Biochemist: The target is the protein required for attachment to host cells, from Brevundimonas.

Target sequence: MTRNPLLYVLADGGRARLVKRAAEGRHYVTIEEIDHTDHLRALRRELRANPPVRVFSSHDPRRSSAGPEDLLTPAKEAFMGEVAGRASARAESDRLGGVVLVASPRLLATLRRRLGGGTRIAGTLGKNLTKVPDHELGDWLDQPFTAAHPAP

Starting minibinder: SSSSSSSLSGLAYILIDAITELAPMSEGNPEKLKKLVKAFIKVYNEYAPAEPFKSEEDIKKLAEKYGVPLSPEAIKAAKEAIEEVKKEEEKRKQ

A model of the two together, with the target as the first chain:
């Protein structure tokens, strides 16, 4: 027991998974899930039913949701703050060696900013893996992690 | 083994923190800001009926607890939104 294990933080705008690598072998286990997708759906419904100004939906599908998409951004960024707090608390209570942040690049920047100063970031991966089952996570997470990403 | 949870403190944090970003989104329109804040409060109260936001003091206490600075405009909008939610709830109970 000379090295402390890492906590892998997989997140998107509405759900997150805290994942550990098993002590033996190379498989990963989700030890905690945080799911606010129902809350986001309720908020989206409320904003569409009672818009703060009359807003027509955008016809740009590349970042698509109807006009309330920009109005949900504060909730999604706040959720990253909650995820960062949960990850920091778990790393401290379980005496883990640090965290690996796994999210889209925009949310990754928010996660990094929201972590407490006492939580070591062992690495980052700019991918949304929240829907990848535990037994497939090795394909993404079995790589050396450092505070700096290797060049592409 | 895995676990899945959603906590009231997590949702309270999300509400208070998100409000800081709603003020700039309102672009100086206080009615827009109030309506945005009201939507967030209504949805939070739906998920936390035992610990709803009932007053401006609830907002200030949570902002201090989480170290989230709120502008005077955001606090005013939250106060007005809470009063509207309370009036709507009182009307429903009659």
């Amino acid at each position: 027991m000379t090295r402390n294990p890492l906590l892998y933080v997989l997140a998107d705008g509405g759900r997150a998974r805290l994942v550990k690598r098993a002590a033996e072998g190379r498989h990963y286990v989700t030890i905690e899930e945080i799911d606010h997708t129902d809350h986001l759906r309720a908020l989206r419904r409320e904003l569409r039913a009672n818009p703060p100004v009359r807003v027509f939906s955008s016809h740009d599908p590349r970042r698509s949701s109807a006009g309330p998409e920009d109005l949900l951004t504060p909730a999604k960024e706040a959720f990253m703050g909650e995820v960062a707090g949960r990850a920091s608390a778990r790393a401290e209570s379980d005496r883990l060696g640090g965290v690996v942040l796994v999210a889209s690049p925009r949310l990754l920047a928010t996660l990094r900013r929201r972590l407490g100063g006492g939580t070591r970031i062992a690495g980052t991966l700019g991918k949304n893996l929240t829907k990848v089952p535990d037994h497939e996570l090795g394909d993404w997470l079995d790589q050396p992690f450092t505070a700096a990403h290797p060049a592409p | 083994s895995s676990s899945s949870s959603s906590s009231l403190s997590g949702l309270a944090y999300i509400l208070i923190d998100a409000i800081t970003e709603l003020a700039p989104m309102s672009e100086g329109n206080p009615e827009k800001l109030k309506k945005l804040v009201k939507a967030f409060i209504k949805v939070y109260n739906e998920y936390a009926p035992a610990e709803p936001f009932k007053s401006e003091e609830d907002i200030k206490k949570l902002a201090e607890k989480y170290g989230v600075p709120l502008s005077p405009e955001a606090i005013k909008a939250a106060k007005e939104a809470i009063e509207e939610v309370k009036k709507e709830e009182e009307k429903r109970k009659q």

Structural biologist: Every structure and change in binding here is computed, not measured.

Biochemist: The first mutant changes isoleucine 14 to threonine, aspartate 17 to alanine, methionine 25 to glutamine and glutamate 46 to glutamine. On the target, Ile14 touches His36, Ala78 and Phe79, Asp17 pairs with Arg114, Met25 meets Leu71 and Pro74, and Glu46 grazes Arg45. How would binding shift?

Structural biologist: It would probably weaken sharply. Thr14 hydrogen-bonds to target His36 but leaves Phe79, Gln25 disengages, and the binder's Glu21 takes over the salt bridge. Lost hydrophobic contact is a plausible cause.

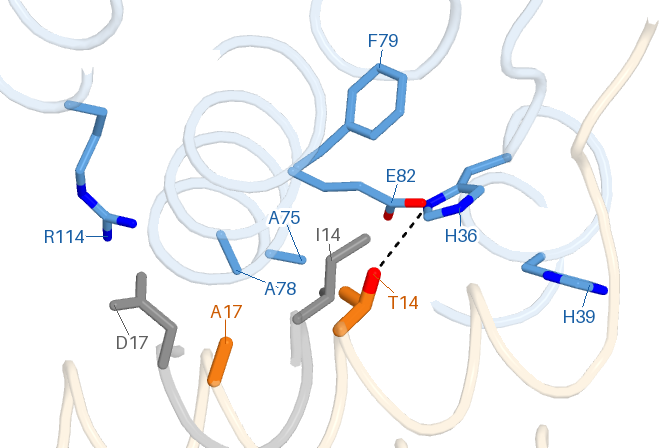
Isoleucine 14 to threonine and aspartate 17 to alanine near target His36, Phe79 and Arg114, with old side chains gray, new ones orange and target residues blue. These views use one predicted model apiece and draw its polar contacts as dashes; the description keeps to bonds found in a majority of the models.

Biochemist: Next come aspartate 17 to phenylalanine and leucine 22 to phenylalanine. Asp17 has its salt bridge, and Leu22 rests on target Pro74. Is affinity better than in the starting design?

Structural biologist: No, predicted affinity is much poorer. Phe17 lies against target Arg114 but cannot pair with its charge. Phe22 reaches target Leu71, which the binder's Met25 loses. The added bulk apparently cannot replace the salt bridge.

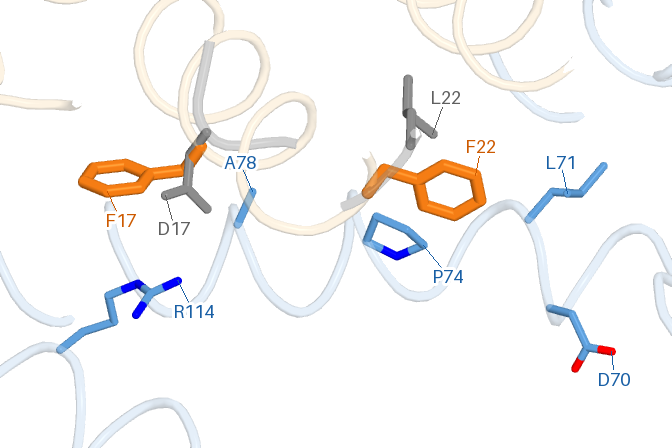
Aspartate 17 and leucine 22 to phenylalanine, with target Leu71, Pro74 and Arg114.

Biochemist: Take serine 6 to aspartate, isoleucine 14 to arginine, phenylalanine 40 to isoleucine and valine 43 to arginine. Ser6 is free, while Ile14 meets target Phe79, Phe40 meets Leu43 and Ala75, and Val43 meets Ala42, Leu43 and Glu46. Improvement or liability?

Structural biologist: A severe predicted liability, with no reliable placement on the target. Long, charged arginines probably suit these largely hydrophobic sites badly.

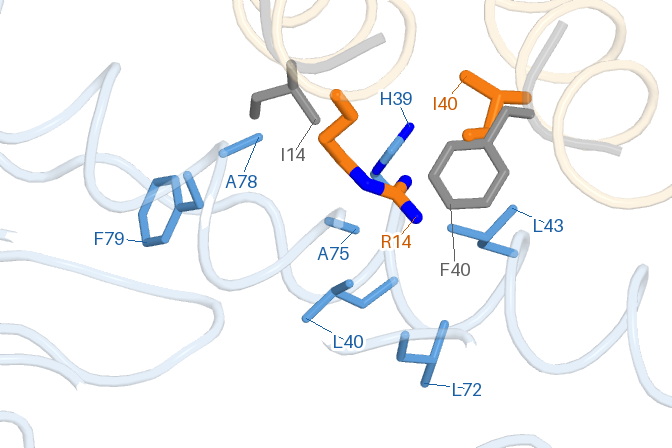
Isoleucine 14 to arginine and phenylalanine 40 to isoleucine, overlaid on the earlier pose near target Leu43, Ala75 and Phe79.

Biochemist: Quick check on tyrosine 13 to phenylalanine with glutamate 46 to asparagine. Tyr13 lies on target Gly81 and Glu82 and hydrogen-bonds to Arg114, while Glu46 is peripheral. Gain, loss or wash?

Structural biologist: A predicted loss. Phe13 keeps the ring contacts but lacks the hydroxyl for that bond, and Asn46 makes no lasting contact. Asparagine is also a poorer helix former, so either mutation could be responsible.

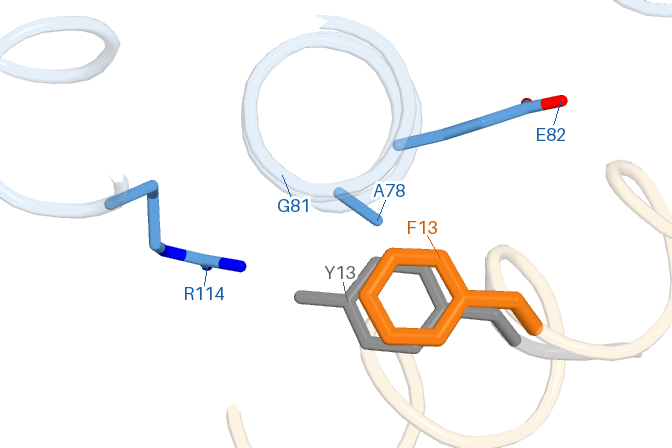
Tyrosine 13 to phenylalanine, with target Gly81, Glu82 and Arg114.

Biochemist: How would binding respond to lysine 35 to asparagine and phenylalanine 40 to tyrosine? Lys35 touches target Pro52, and Phe40 sits against Leu43 and Ala75.

Structural biologist: It would probably strengthen, making this the best design so far. Both positions keep their contacts, and Tyr40 adds hydrogen bonds to the backbone of target Leu71 and Ala75. Those likely help anchor the ring, though Asn35 may contribute.

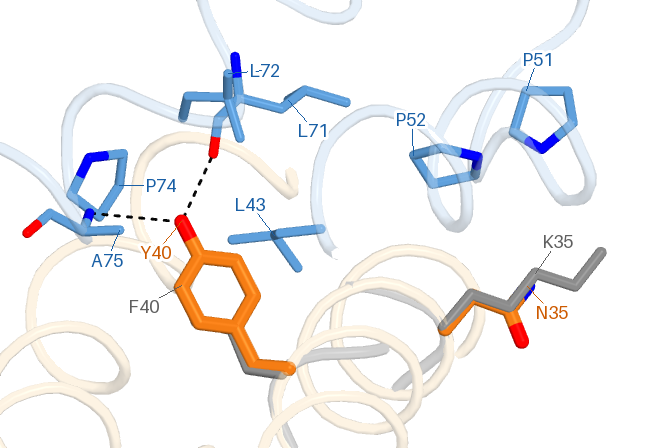
Phenylalanine 40 to tyrosine and lysine 35 to asparagine, with target Pro52, Leu71 and Ala75.

Biochemist: On that design, consider glycine 10 to alanine, tyrosine 40 to phenylalanine, glutamate 46 to leucine and tyrosine 47 to proline. Gly10 skims target His36 and Glu82, Tyr40 has its new bonds, and Glu46 is free. Tyr47 touches target His39 and Ala42 and hydrogen-bonds to the Asp38 backbone. Is affinity better?

Structural biologist: No, it is predicted to be far poorer, and the complex is uncertain. Proline may disrupt the binder's second helix, and Phe40 lacks the anchoring hydroxyl.

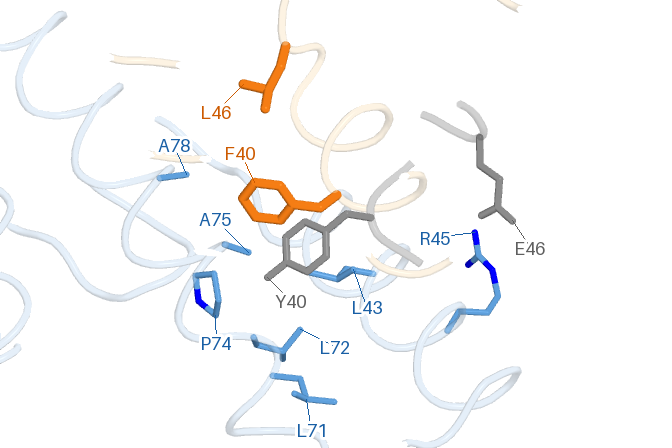
Tyrosine 40 to phenylalanine and glutamate 46 to leucine, with target Leu43, Arg45 and Ala75.

Biochemist: What about tyrosine 40 to tryptophan and tyrosine 47 to valine, both at rings that hydrogen-bond to target backbone? Do they help or hurt?

Structural biologist: They hurt badly in the prediction. Trp40 touches target Leu43, Pro74 and Ala75 without the hydrogen bonds, and Val47 only brushes His39 and Ala42. A larger ring seems no substitute for the hydroxyl at 40.

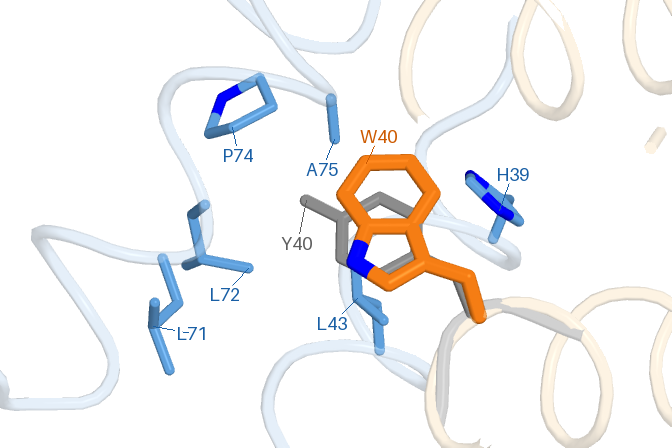
Tyrosine 40 to tryptophan, with target Leu43, Leu71, Pro74 and Ala75.

Biochemist: Now alanine 39 to lysine and valine 43 to isoleucine. Ala39 faces target Leu47, and Val43 fits against Ala42, Leu43 and Glu46. Gain, loss or wash?

Structural biologist: A large predicted loss, with no trustworthy binding arrangement. Both side chains grow, so they may crowd the facing target helix.

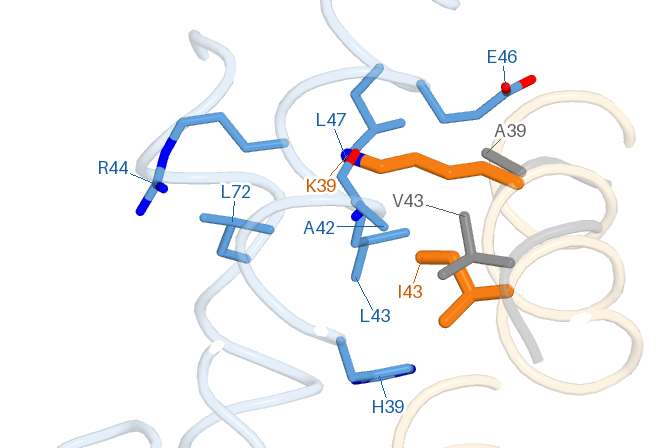
Valine 43 to isoleucine and alanine 39 to lysine, overlaid on the earlier pose near target Leu43, Glu46 and Leu47.

Biochemist: How would binding move with glutamate 21 to serine and serine 26 to alanine? Glu21 touches target Pro74 near the like-charged Glu77, and Ser26 is off the interface.

Structural biologist: It would probably not shift, so neither is kept. Ser21 still touches Pro74, and Ala26 stays clear. The nearby like charges apparently cost little.

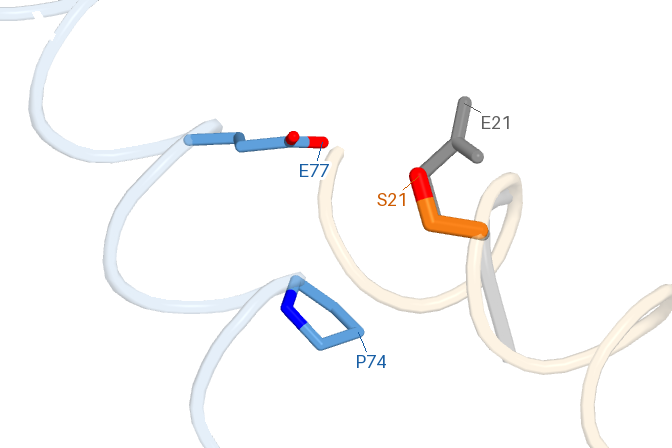
Glutamate 21 to serine, with target Pro74 and Glu77.

Biochemist: Does serine 6 to glutamate with tyrosine 13 to phenylalanine beat the best design so far? Ser6 is free, and Tyr13 bonds to target Arg114.

Structural biologist: No, predicted affinity is about equal, and neither carries forward. Glu6 stays free, and Phe13 keeps target Gly81 and Glu82. The hydroxyl looks dispensable here, which casts suspicion on Asn46 in the earlier pairing.

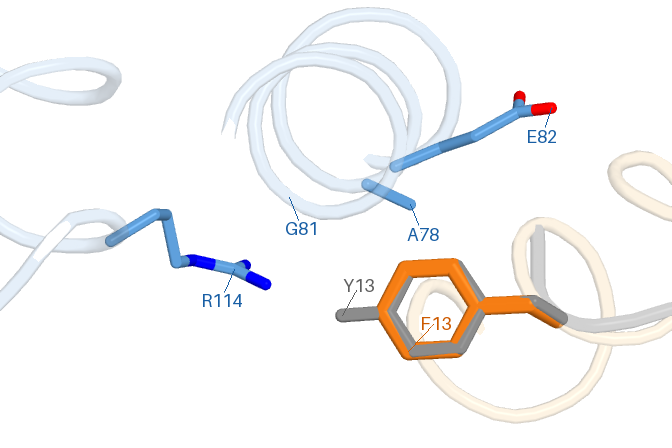
Tyrosine 13 to phenylalanine, with target Ala78, Gly81, Glu82 and Arg114.

Biochemist: Then leucine 36 to tyrosine and tyrosine 40 to phenylalanine. Leu36 contacts target Pro52 and Leu71, beside Tyr40's backbone bonds. Benefit or liability?

Structural biologist: A major liability, by prediction. Tyr36 additionally reaches target Leu47, but the bonds at 40 vanish, as does the binder's Tyr47 bond to target Asp38. The missing hydroxyl at 40 is a likely culprit.

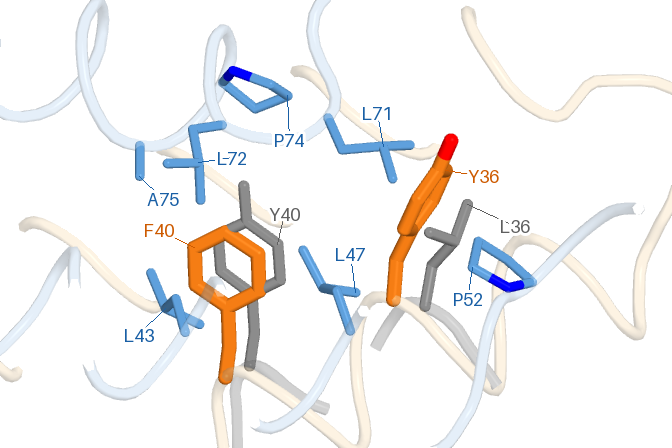
Tyrosine 40 to phenylalanine and leucine 36 to tyrosine, with target Leu47, Pro52, Leu71 and Ala75.

Biochemist: Consider tyrosine 40 to leucine and tyrosine 47 to arginine. The old rings lie against target Leu43 and His39, respectively. Gain, loss or wash?

Structural biologist: A heavy predicted loss, and the binder finds no convincing position. Leucine cannot supply Tyr40's hydrogen bonds, which may explain it, though Arg47's share is unknown.

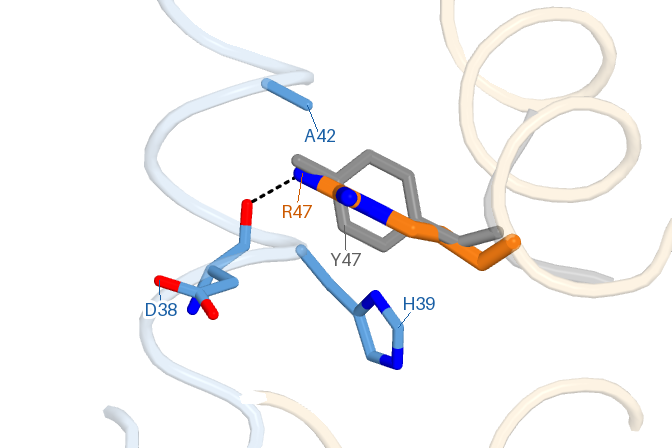
Tyrosine 47 to arginine, with target Asp38, His39 and Ala42.

Biochemist: How would binding change with serine 9 to glutamate and tyrosine 40 to methionine? Ser9 has no lasting partner, while Tyr40 spans target Leu43, Leu71 and Ala75.

Structural biologist: It would likely weaken greatly. Glu9 stays off the target, and Met40 retains only Leu43. A flexible hydrophobic chain seems unable to replace the ring and hydroxyl.

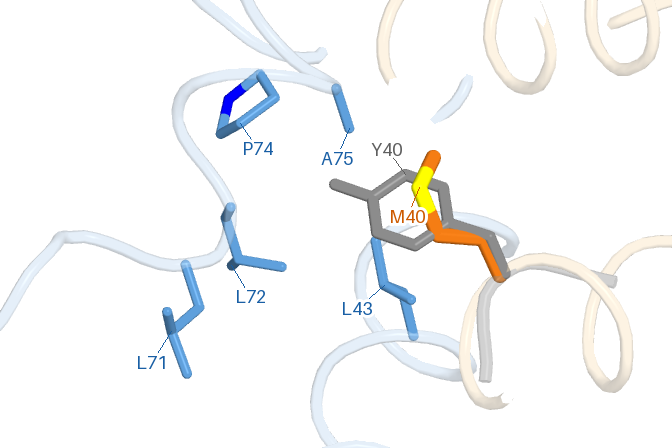
Tyrosine 40 to methionine, with target Leu43, Leu71 and Ala75.

Biochemist: This mutant has asparagine 29 to aspartate, leucine 36 to tyrosine, phenylalanine 53 to isoleucine and valine 68 to isoleucine. Leu36 touches target Pro52 and Leu71, and the others lie in loops off the interface. Is affinity better?

Structural biologist: Yes, predicted affinity is better, and this becomes the best design so far. Tyr36 keeps the same partners, while the binder's Ala39 gains target Glu46 and its Val43 gains His39. The helix may seat more closely, but no single mutation can be credited. Tyr36 is at least compatible with an intact Tyr40.

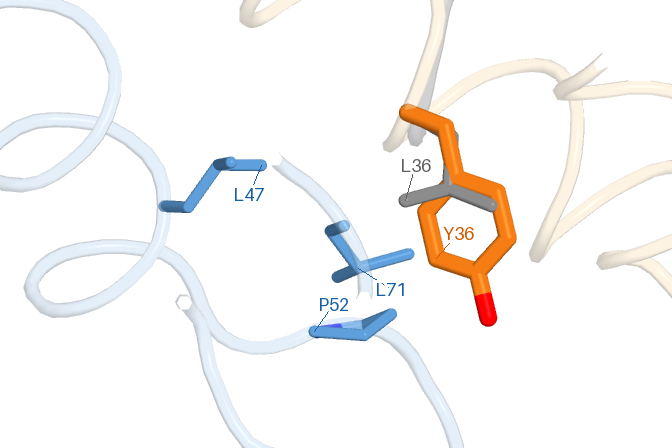
Leucine 36 to tyrosine, with target Leu47, Pro52 and Leu71.

Biochemist: From there, take serine 2 to glycine, tyrosine 40 to arginine, valine 43 to arginine and glutamate 46 to aspartate. Ser2 and Glu46 are free, while Tyr40 and Val43 both meet target Leu43. Do these improve binding or harm it?

Structural biologist: They are expected to harm it greatly, and the binding geometry is unresolved. Placing charges against that leucine is probably costly.

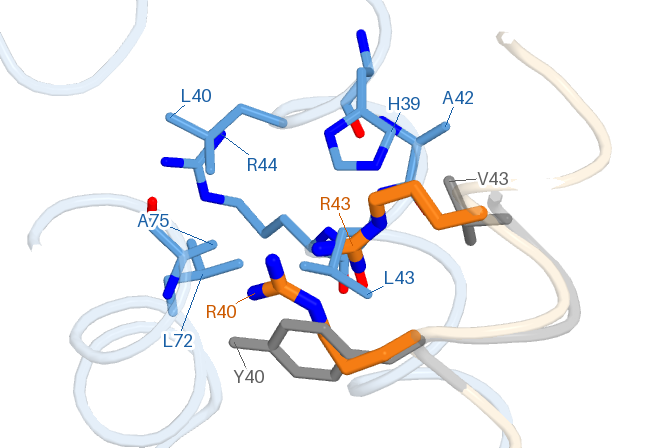
Tyrosine 40 and valine 43 to arginine, overlaid on the earlier pose near target His39, Leu43 and Ala75.

Biochemist: Next are serine 7 to lysine and tyrosine 47 to serine. Ser7 grazes target Arg86, and Tyr47 engages Asp38, His39 and Ala42. Gain, loss or wash?

Structural biologist: A predicted wash, so neither is kept. Lys7 makes no lasting contact, and Ser47 merely skims target His39. The contacts don't explain this tolerance, but it suggests that earlier losses involving position 47 owed much to the changes at 40.

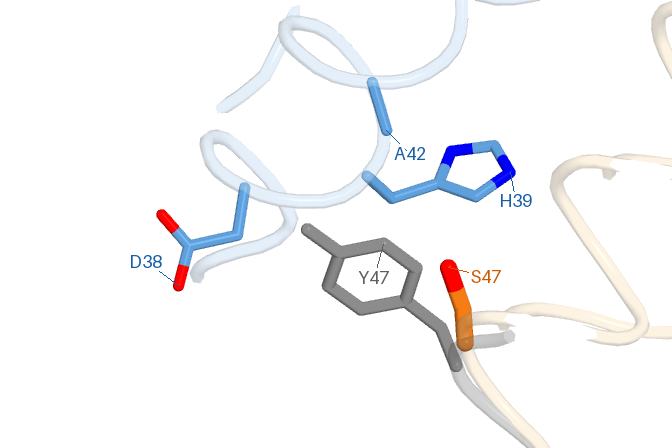
Tyrosine 47 to serine, with target Asp38, His39 and Ala42.

Biochemist: What would glutamate 21 to leucine and valine 43 to leucine do to binding? Glu21 touches target Pro74, and Val43 nestles among His39, Ala42, Leu43 and Glu46.

Structural biologist: It would probably weaken markedly. Leu21 adds target Glu77, but the new Leu43 loses target Glu46, and the binder's Leu11, Ala39 and Tyr47 also shed contacts. Extra length at 43 may unsettle the fit, though Leu21 could share the blame.

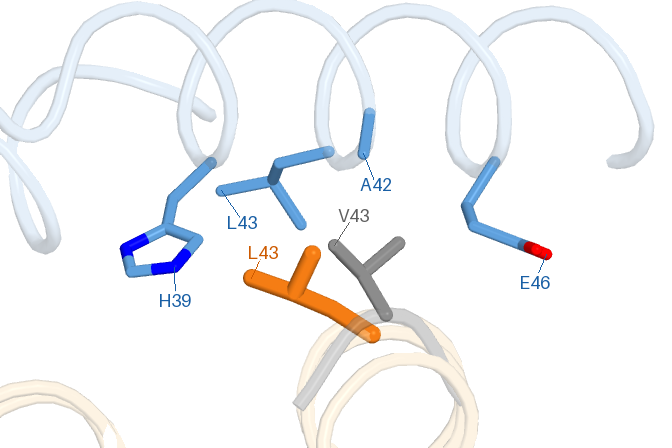
Valine 43 to leucine, with target His39, Ala42, Leu43 and Glu46.

Biochemist: Consider aspartate 29 to glycine, lysine 32 to arginine, tyrosine 36 to histidine and tyrosine 40 to phenylalanine. Asp29 and Lys32 are free, Tyr36 touches target Pro52 and Leu71, and Tyr40 bonds to the backbone. Is affinity better?

Structural biologist: No, it is predicted to be much poorer. His36 on the binder meets target Leu47 and bonds to the Leu71 backbone, but Phe40 makes no such bonds. The binder shifts, and its first helix loses contacts with target His36, Leu71 and Pro74. That again fits Tyr40 acting as an anchor.

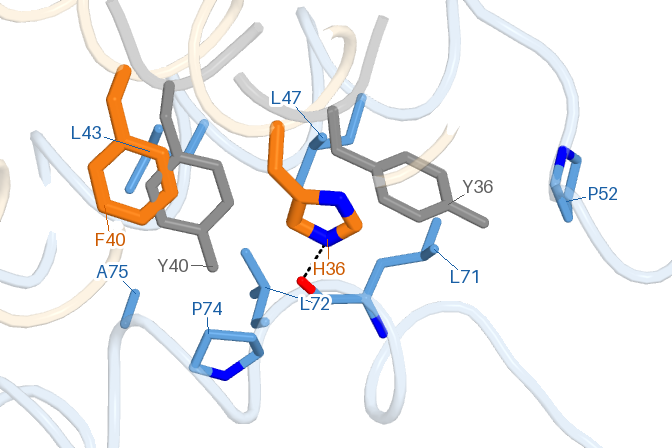
Tyrosine 40 to phenylalanine and tyrosine 36 to histidine, with target Leu47, Pro52, Leu71 and Ala75.

Biochemist: Which design is best overall?

Structural biologist: The one carrying Asp29, Asn35, Tyr36, Tyr40, Ile53 and Ile68. It has a confidently modelled interface and is predicted to bind far better than the start.

Final sequence: SSSSSSSLSGLAYILIDAITELAPMSEGDPEKLKNYVKAYIKVYNEYAPAEPIKSEEDIKKLAEKYGIPLSPEAIKAAKEAIEEVKKEEEKRKQ

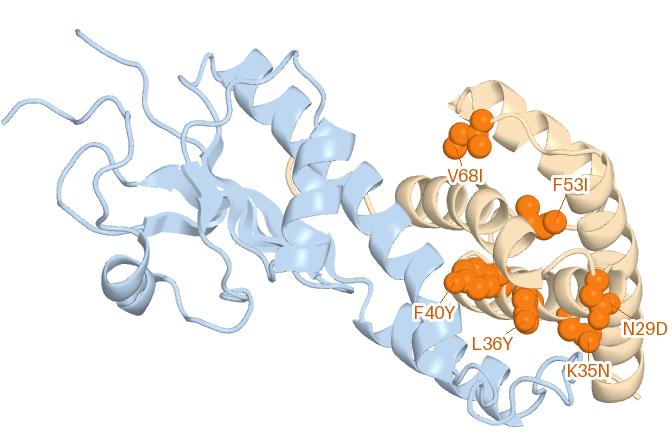
The final complex, with the target pale blue, the binder pale orange and side chains that differ from the start as orange spheres.

Biochemist: What does this target want from a binder?

Structural biologist: The predictions favor tyrosine at 40 most clearly, with its ring against target Leu43 and its hydroxyl bonding to the Leu71 and Ala75 backbone. Every mutant that removed it fared far worse, although each had other mutations too. Nearby, they favor compact Ala39 and Val43 against the target helix, and accept tyrosine at 36 over target Pro52 and Leu71.

On the first helix, they favor hydrophobic Ile14 against target Phe79, Leu22 and Met25 around Pro74, and acidic Asp17 opposite Arg114. The binder's edges look more forgiving, tolerating phenylalanine at 13 and serine at 21 or 47. The predictions argue against arginine at the hydrophobic positions, extra bulk at 39 and 43, and giving up the hydroxyl at 40.